The target is an unannotated protein from an Actinomycetes bacterium, possibly a single domain of it.

Target sequence: MHMGRVLIVANETLRSEELYDAVLARAAAGHTLRFVVPLRIPRYADLGGLSMYGFVSLEAADADAVERDGCARLDEVLARLDRDGVRATGRVRCVDPMAAIDRELERHLVDEIIVSTKARAISRWLGVDLPRRVERRFAAVKVTTIENRVRVNAVAG

Starting minibinder: MSLKEEVIKEAKKNPNLYEKLKKAYKEEPEVQGMSFEEFIPAFLAEAFYYIQNLKDEDVEESLQNSSGAKDLFNIYYKLKEKYPDKFQ

This is the structural model for those sequences.
């Protein structure tokens, strides 16, 4: 008898409590849990000075250090789950998120994909925000989106 | 004219894009203390960063799923052609 299989996709939000609670809920429902942490190392850091206003480059970063950090963050989450009696597996993949998901799905049937991501206006504006891309590519699979935003306290009223 | 000034100029030439940028400015949580004219090049730099890292299939998907993406691609390629050293 096969239990349901849940694929969790996260990087920046891997440590979020909202994601953790969602994972615990799937474990309590008897599902098996698989994490994939896509690590993408950007090719370019600086667009003629434009970067001073808005983005962080990893181009100068040691690729091995980025991978080690991703592995450490994943191991931490898996260890925390183990302490709570939840067995899960996971892997860091140094590819873009859609490729990482494709590789996981080549190996196993999946009943649900949980996409945990930071909400970014520009990716939605370009129509390439990860949750919508996953929903479009894998329409037959249940997709659950967890978007972490900085709490926007700033709307007066 | 600097690339920063060129980006602002291109944004102002396109009223539809300019209005979308105003909306994004009001909704973007990371704009603390930034004027709108500082926001434009910062926001479009992030857009250019995404565009630089798109595969061909992702570009097609973007154009099929966003009516505004074309304007961003047009500005990106126009400025990349004009300032190739700053985009590679």
């Amino acid at each position: 008898m096969h239990m349901g299989r849940v694929l969790i996709v996260a990087n920046e939000t891997l440590r979020s409590e909202e994601l953790y609670d969602a994972v615990l809920a799937r474990a309590a429902a008897g599902h098996t849990l698989r994490f994939v942490v896509p690590l993408r190392i950007p090719r370019y850091a600086d667009l003629g000075g434009l970067s001073m206003y808005g983005f962080v480059s990893l181009e100068a970063a040691d690729a091995d250090a980025v991978e080690r950090d991703g592995c450490a963050r994943l191991d931490e989450v898996l260890a925390r789950l183990d302490r709570d009696g939840v067995r899960a597996t996971g892997r860091v993949r140094c590819v873009d998120p859609m490729a990482a998901i494709d590789r996981e799905l080549e190996r196993h049937l999946v009943d649900e994909i949980i996409v945990s991501t930071k909400a970014r206006a520009i990716s939605r504006w370009l129509g390439v925000d990860l949750p919508r891309r996953v929903e479009r590519r894998f329409a037959a699979v249940k997709v659950t989106t967890i978007e972490n935003r900085v709490r926007v306290n700033a709307v007066a009223g | 004219m600097s690339l920063k000034e060129e980006v602002i100029k291109e944004a102002k030439k396109n009223p539809n894009l300019y209005e979308k940028l105003k909306k994004a400015y009001k909704e973007e949580p990371e704009v603390q203390g930034m004027s709108f004219e500082e926001f434009i090049p910062a926001f479009l730099a992030e857009a250019f960063y995404y565009i630089q890292n798109l595969k061909d299939e992702d570009v097609e998907e973007s154009l099929q799923n966003s009516s505004g993406a074309k304007d961003l691609f047009n500005i990106y390629y126009k400025l990349k052609e004009k300032y190739p050293d700053k985009f590679q």

All the structures and binding effects here come from computation, not from measurement.

## Step 1: Q52E and L54F

We begin with Q52E and L54F, and the design is predicted to bind far better. The binder's Q52 only grazes the target, whereas E52 hydrogen-bonds to target Y44 and rests against it. L54 has no steady partner, but the larger F54 reaches target L126, V128 and R133. The pose shifts too, and we cannot divide the credit. Both substitutions go forward as the current lead.

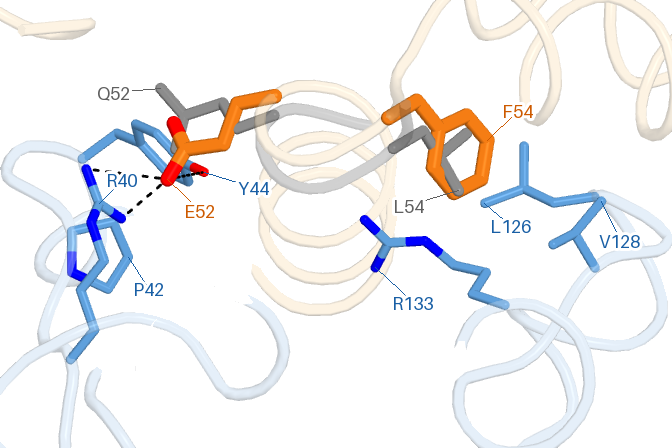
Q52E and L54F near target Y44, L126, V128 and R133, with the old binder laid onto the new pose, old side chains gray, new ones orange and target residues blue. These views use one predicted model apiece and draw its polar contacts as dashes; a bond that most other predictions lack is treated as absent in the text.

## Step 2: K20F, E52Q and S66L

With K20F, E52Q and S66L, predicted binding is much weaker. Binder position 20 still lies against target W125, but restoring Q52 gives up target Y44. L66 touches target L126, yet lacks the hydroxyl that bonds serine to the backbone of target W125. These lost hydrogen bonds may be why the binder takes a different pose. We keep the current lead.

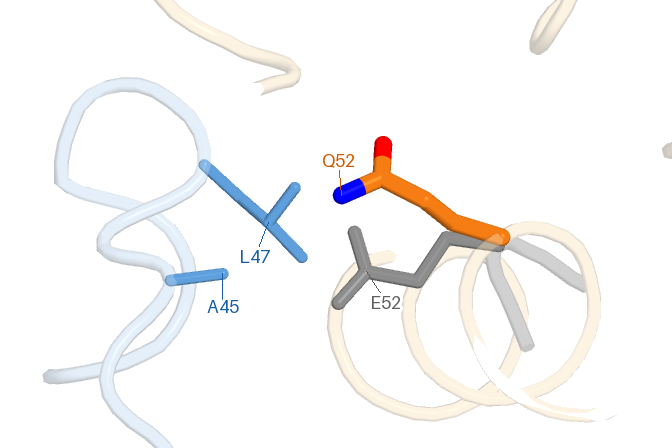
E52Q near target A45 and L47, with the old binder laid onto the new pose.

## Step 3: Y50Q and E57L

Next come Y50Q and E57L, and predicted affinity decreases. The binder's Y50 covers target I122 and L126. In a shifted pose, glutamine keeps L126 and hydrogen-bonds to target Y53, but leaves I122. Binder position 57 hardly engages the target either way, so the missing ring seems the likelier cause. Neither substitution stays.

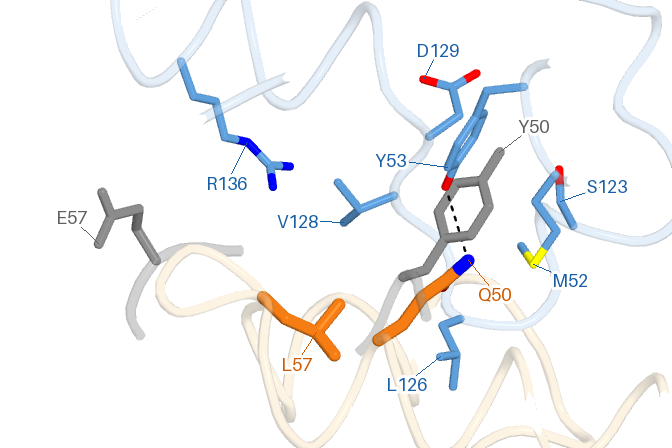
Y50Q and E57L with target Y53, S123, L126 and R136.

## Step 4: A24E, K55D and D85E

Together, A24E, K55D and D85E are predicted to stabilize the complex. Where alanine scarcely reaches target W125, E24 lies against it and A121, hydrogen-bonds to W125 and forms a salt bridge with target R124. K55D replaces a positive charge near target R137 with a salt bridge to target R136. Binder position 85 has no steady contact before or after. Better charge matching probably explains the gain, and all three join the current lead.

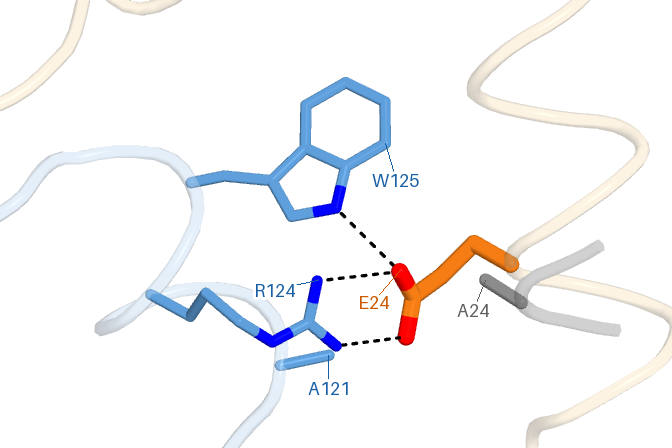
A24E beside target A121, R124 and W125.

## Step 5: I51L, E52N and N53V

The design with I51L, E52N and N53V is predicted to bind far worse. Binder V53 preserves asparagine's contacts with target D96 and R133. However, L51 nearly lets go of target L126, and the short, neutral N52 loses both the salt bridge to target R43 and the hydrogen bond to Y44. Those two substitutions look the more costly, and the current lead stands.

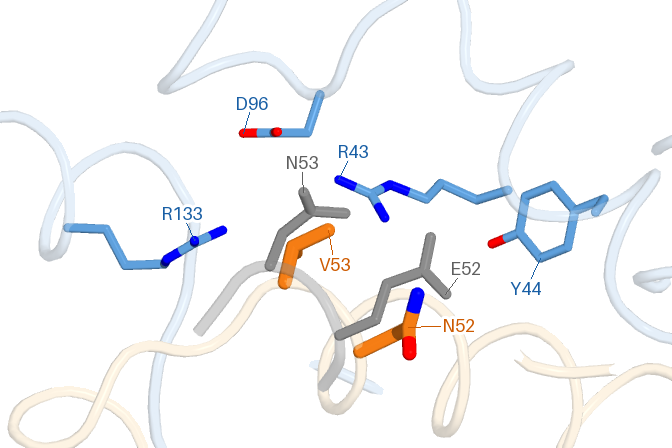
N53V and E52N with target R43, Y44, D96 and R133.

## Step 6: A45L, D58E and E61D

A45L, D58E and E61D are predicted to destabilize the complex severely. Binder position 45 keeps target Y44 and L47 as neighbours. Each acid, though, drops a salt bridge: position 58 to target R136, and position 61 to target R132. The charge is unchanged, which suggests that side-chain length matters here, although leucine's added bulk may contribute. We discard the set.

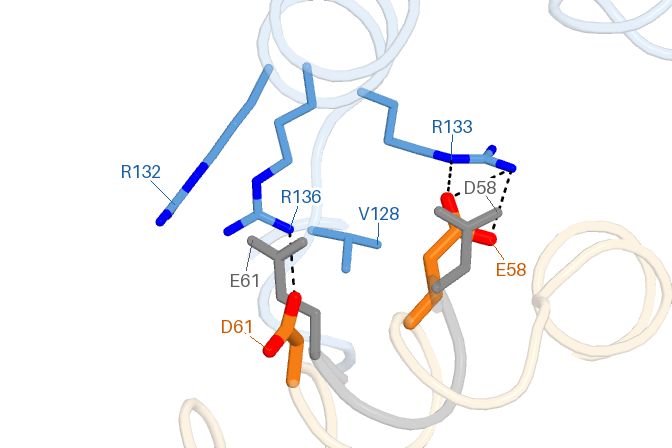
E61D and D58E with target V128, R132, R133 and R136.

## Step 7: E30P, E46K and S62R

Now take E30P, E46K and S62R, a combination predicted to be highly damaging. No reliable pose emerges, so we can reason only from the old contacts. Binder E30 pairs with target K118 and R120 and bonds backbone to backbone with target F55, while E46 pairs with target R40 and S62 bonds to the backbone of target L126. Proline removes a charge and a backbone NH, and the new positive charges could repel the target's arginines. Nothing carries forward.

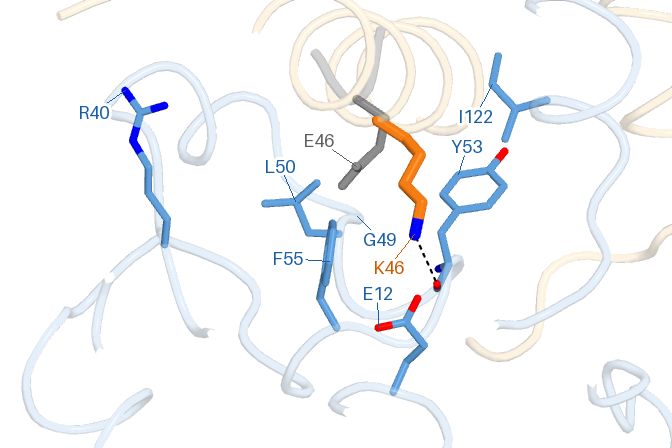
E46K with target R40, L50, Y53 and I122.

## Step 8: A47N and L72Q

Predicted affinity decreases sharply with A47N and L72Q. In the current lead, A47 sits against target I122, and L72 against target W125 and L126. Asparagine moves over to L126, while glutamine trades its predecessor's packing for a hydrogen bond to the W125 backbone. Polar amides seem a poor match for this hydrophobic patch, and we leave both behind.

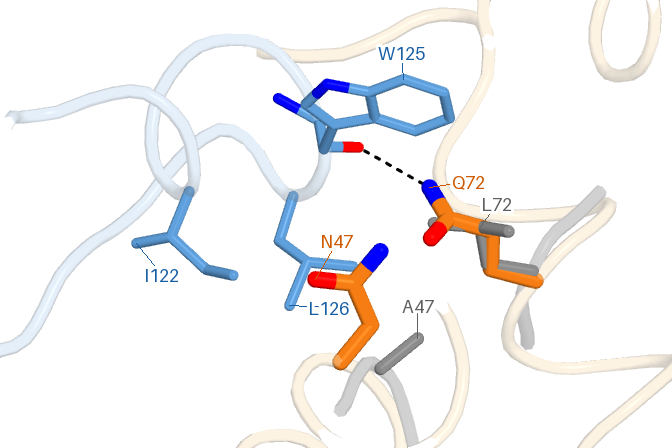
L72Q and A47N around target I122, W125 and L126.

## Step 9: L17I and E52L

After L17I and E52L, predicted binding is weaker. Either isomer at binder position 17 touches target W125. L52 settles against target R40, giving up glutamate's salt bridge to target R43 and hydrogen bond to Y44. Nonpolar contact apparently does not repay that loss, though binder E28 and E30 also lose contacts. The current lead is unchanged.

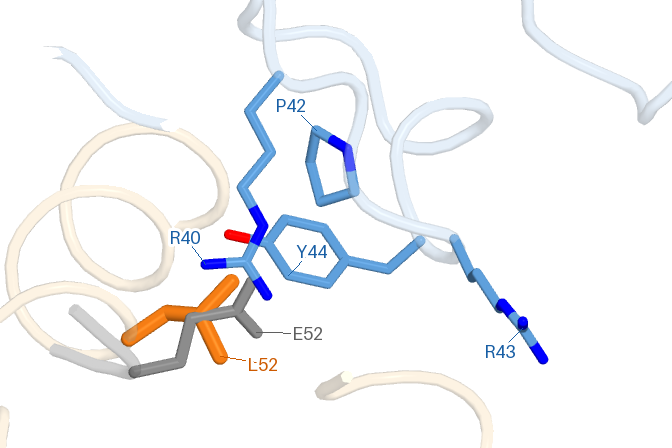
E52L near target R40, P42, R43 and Y44.

## Step 10: P29N, E30A and E52K

With P29N, E30A and E52K, the design is predicted to bind much worse. The pose shifts, and both loop positions disengage: 29 from target V152, and 30 from target G54, F55, K118 and R120. Binder K52 merely brushes target D46. Removing acids from two positively charged sites is a plausible cause, and we keep none of these substitutions.

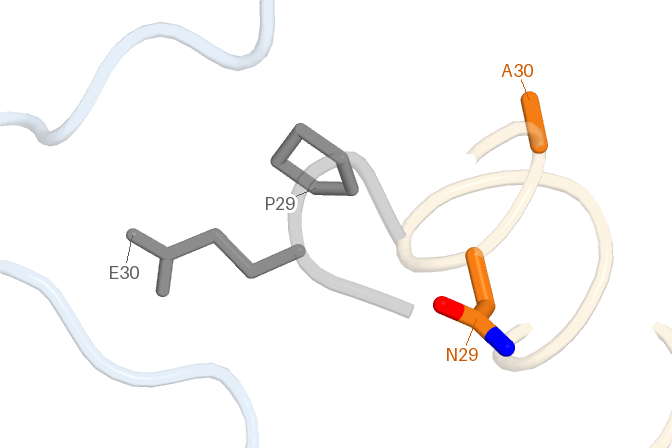
E30A and P29N, with the old binder laid onto the new pose and no target residue close enough to draw.

## Step 11: E28N, E38K and E52K

E28N, E38K and E52K are predicted to destabilize the complex. Binder position 28 leaves target F55, position 38 has little contact to lose, and K52 finds no steady partner. Lysine presumably suits the neighbourhood of target R43 less well than glutamate does, though this step does not isolate it. We stay with the current lead.

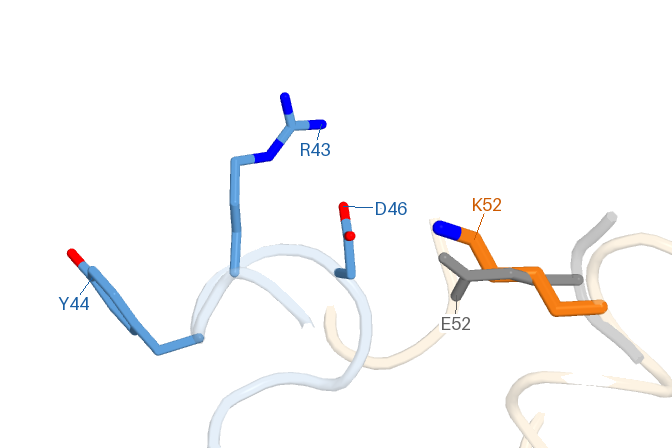
E52K with target R43, Y44 and D46.

## Step 12: F54L, S66Y and K86A

For F54L, S66Y and K86A, predicted affinity decreases. Binder L54 keeps target R133 but exchanges L126 for V128. Y66 leans on target G127 and forfeits serine's hydrogen bond to the backbone of target W125. Binder position 86 remains marginal, so the cost probably arises at 54 or 66. All three are set aside.

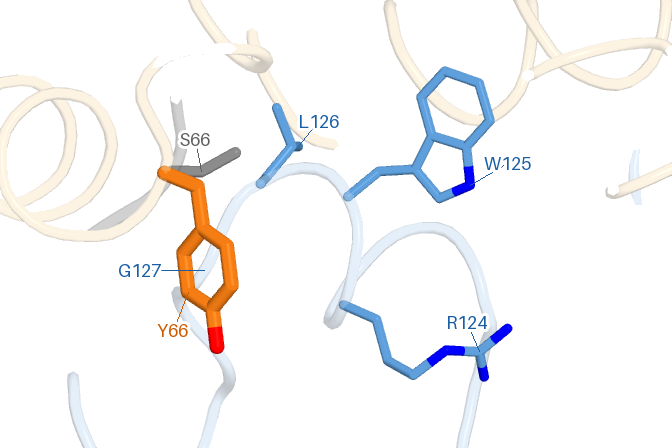
S66Y beside target R124, W125, L126 and G127.

## Step 13: E30V, F48L and E52Y

The substitutions E30V, F48L and E52Y are predicted to be very damaging. As the pose shifts, valine loses the salt bridges and backbone bond of binder E30, and leucine gives up the contacts of F48 with target Y44 and L47. Binder Y52 touches target R43 and makes a backbone hydrogen bond there, but cannot pair with its charge. Any of these losses could matter, and the current lead remains.

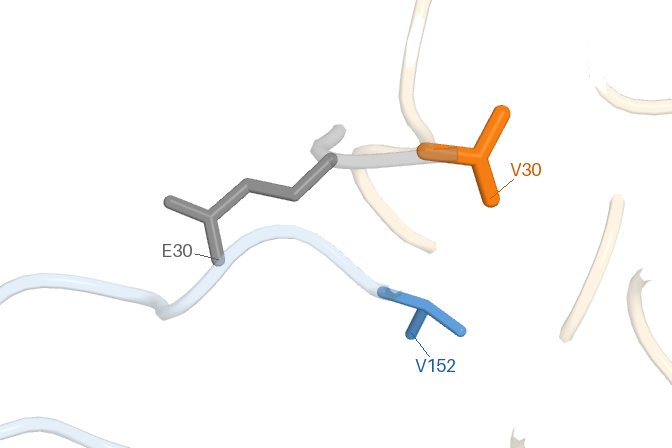
E30V and target V152, with the old binder laid onto the new pose.

## Step 14: F43N, I51T and E61D

When we introduce F43N, I51T and E61D, predicted binding is far weaker. The binder's F43 ring nestles among target F55, A121, I122 and W125, whereas asparagine offers only a hydrogen bond to W125. T51 hardly reaches target L126, D61 loses target R136, and the pose shifts. Stripping hydrophobic surface from the interface likely does much of the harm. We take none of them forward.

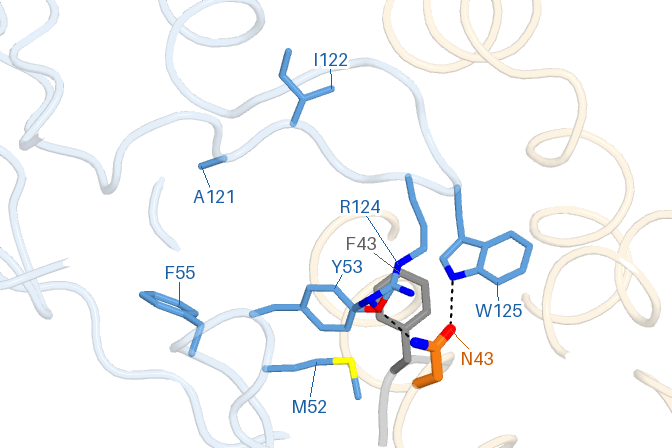
F43N among target F55, A121, I122 and W125.

## Step 15: F39Y and Y49D

F39Y and Y49D are predicted to be tolerated, with binding about the same. Binder position 39 still presents a ring to target F55. At position 49, packing against target R40 gives way to a salt bridge with it. Arginine offers both a carbon chain and a charge, so this may be an even trade. With no clear gain, we retain the current lead.

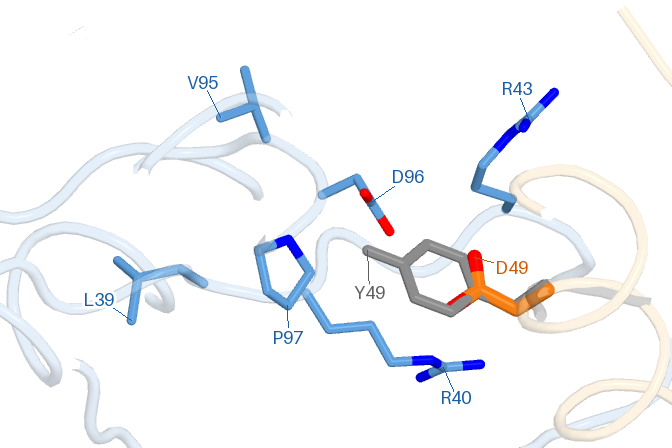
Y49D near target R40, R43 and D96.

## Step 16: L3V, K20R and F39Y

L3V, K20R and F39Y leave predicted affinity essentially unchanged. The binder's shorter V3 almost loses target L47, while R20 still lies along target W125 and Y39 against target F55. These similar side chains seem to preserve enough of the packing, but the current lead stays as it is.

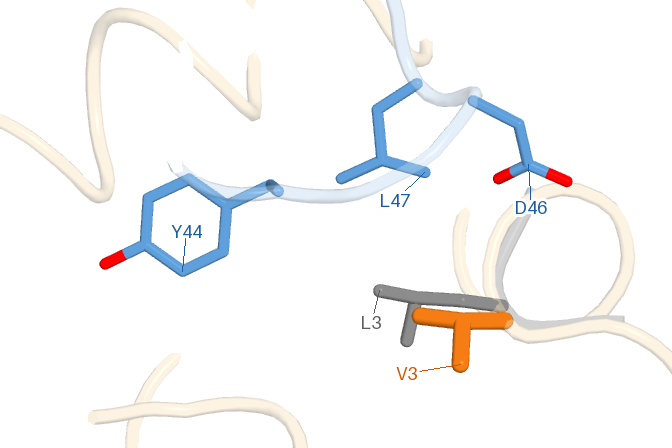
L3V with target Y44, D46 and L47.

## Step 17: K20F, N53E and S62A

The design carrying K20F, N53E and S62A is predicted to bind worse. Binder E53 gains salt bridges to target R40 and R133, but also sits near the negative target D96. A62 cannot make serine's hydrogen bond to the backbone of target L126. F20 touches target A121 and W125, while in the shifted pose binder L21 and E24 lose W125. The costs apparently outweigh the new contacts, and we drop the set.

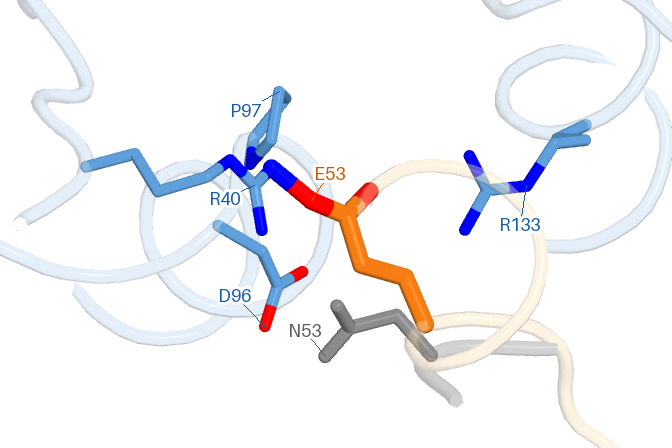
N53E with target R40, D96, P97 and R133.

## The resulting design

The best design overall comes from step 4. It carries A24E, Q52E, L54F, K55D and D85E, and is predicted to bind far better than the start.

Final sequence: MSLKEEVIKEAKKNPNLYEKLKKEYKEEPEVQGMSFEEFIPAFLAEAFYYIENFDDEDVEESLQNSSGAKDLFNIYYKLKEKYPEKFQ

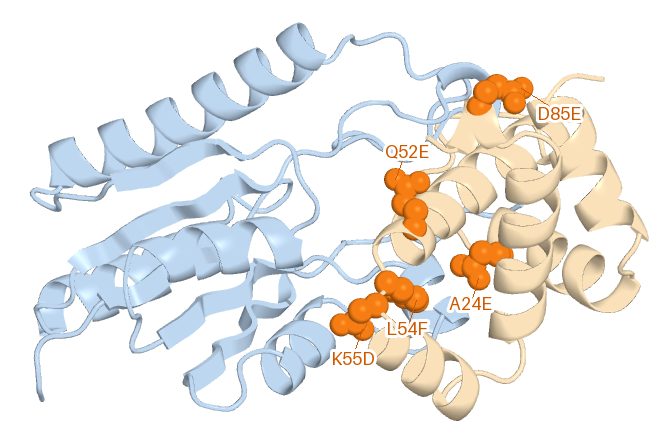
The whole final complex, with the target pale blue, the binder pale orange and side chains that differ from the start as orange spheres.

So what does this target want? Every step changes several residues, so our reading of single positions is an inference. The predictions favor hydrophobic cover for target I122, W125 and L126, supplied by the binder's aromatic F43, Y50 and F54 and aliphatic A47, I51 and L72. Beside that patch, they favor serines at binder positions 62 and 66, which hydrogen-bond to the target's backbone.

They also favor acids that reach the target's positive charges. Binder E24 meets target R124, E30 meets target K118 and R120, and E52 meets target R43 while bonding to Y44. Binder D55, D58 and E61 face the target's R132, R133 and R136, where length appears to count as well as charge.

There is some predicted freedom at binder positions 3, 20 and 39 for similar side chains, and at 49 for aspartate. The predictions argue against replacing the binder's E30 or E52, shortening its E61, putting polar residues on the hydrophobic patch, or bringing positive charges up to the target's arginines.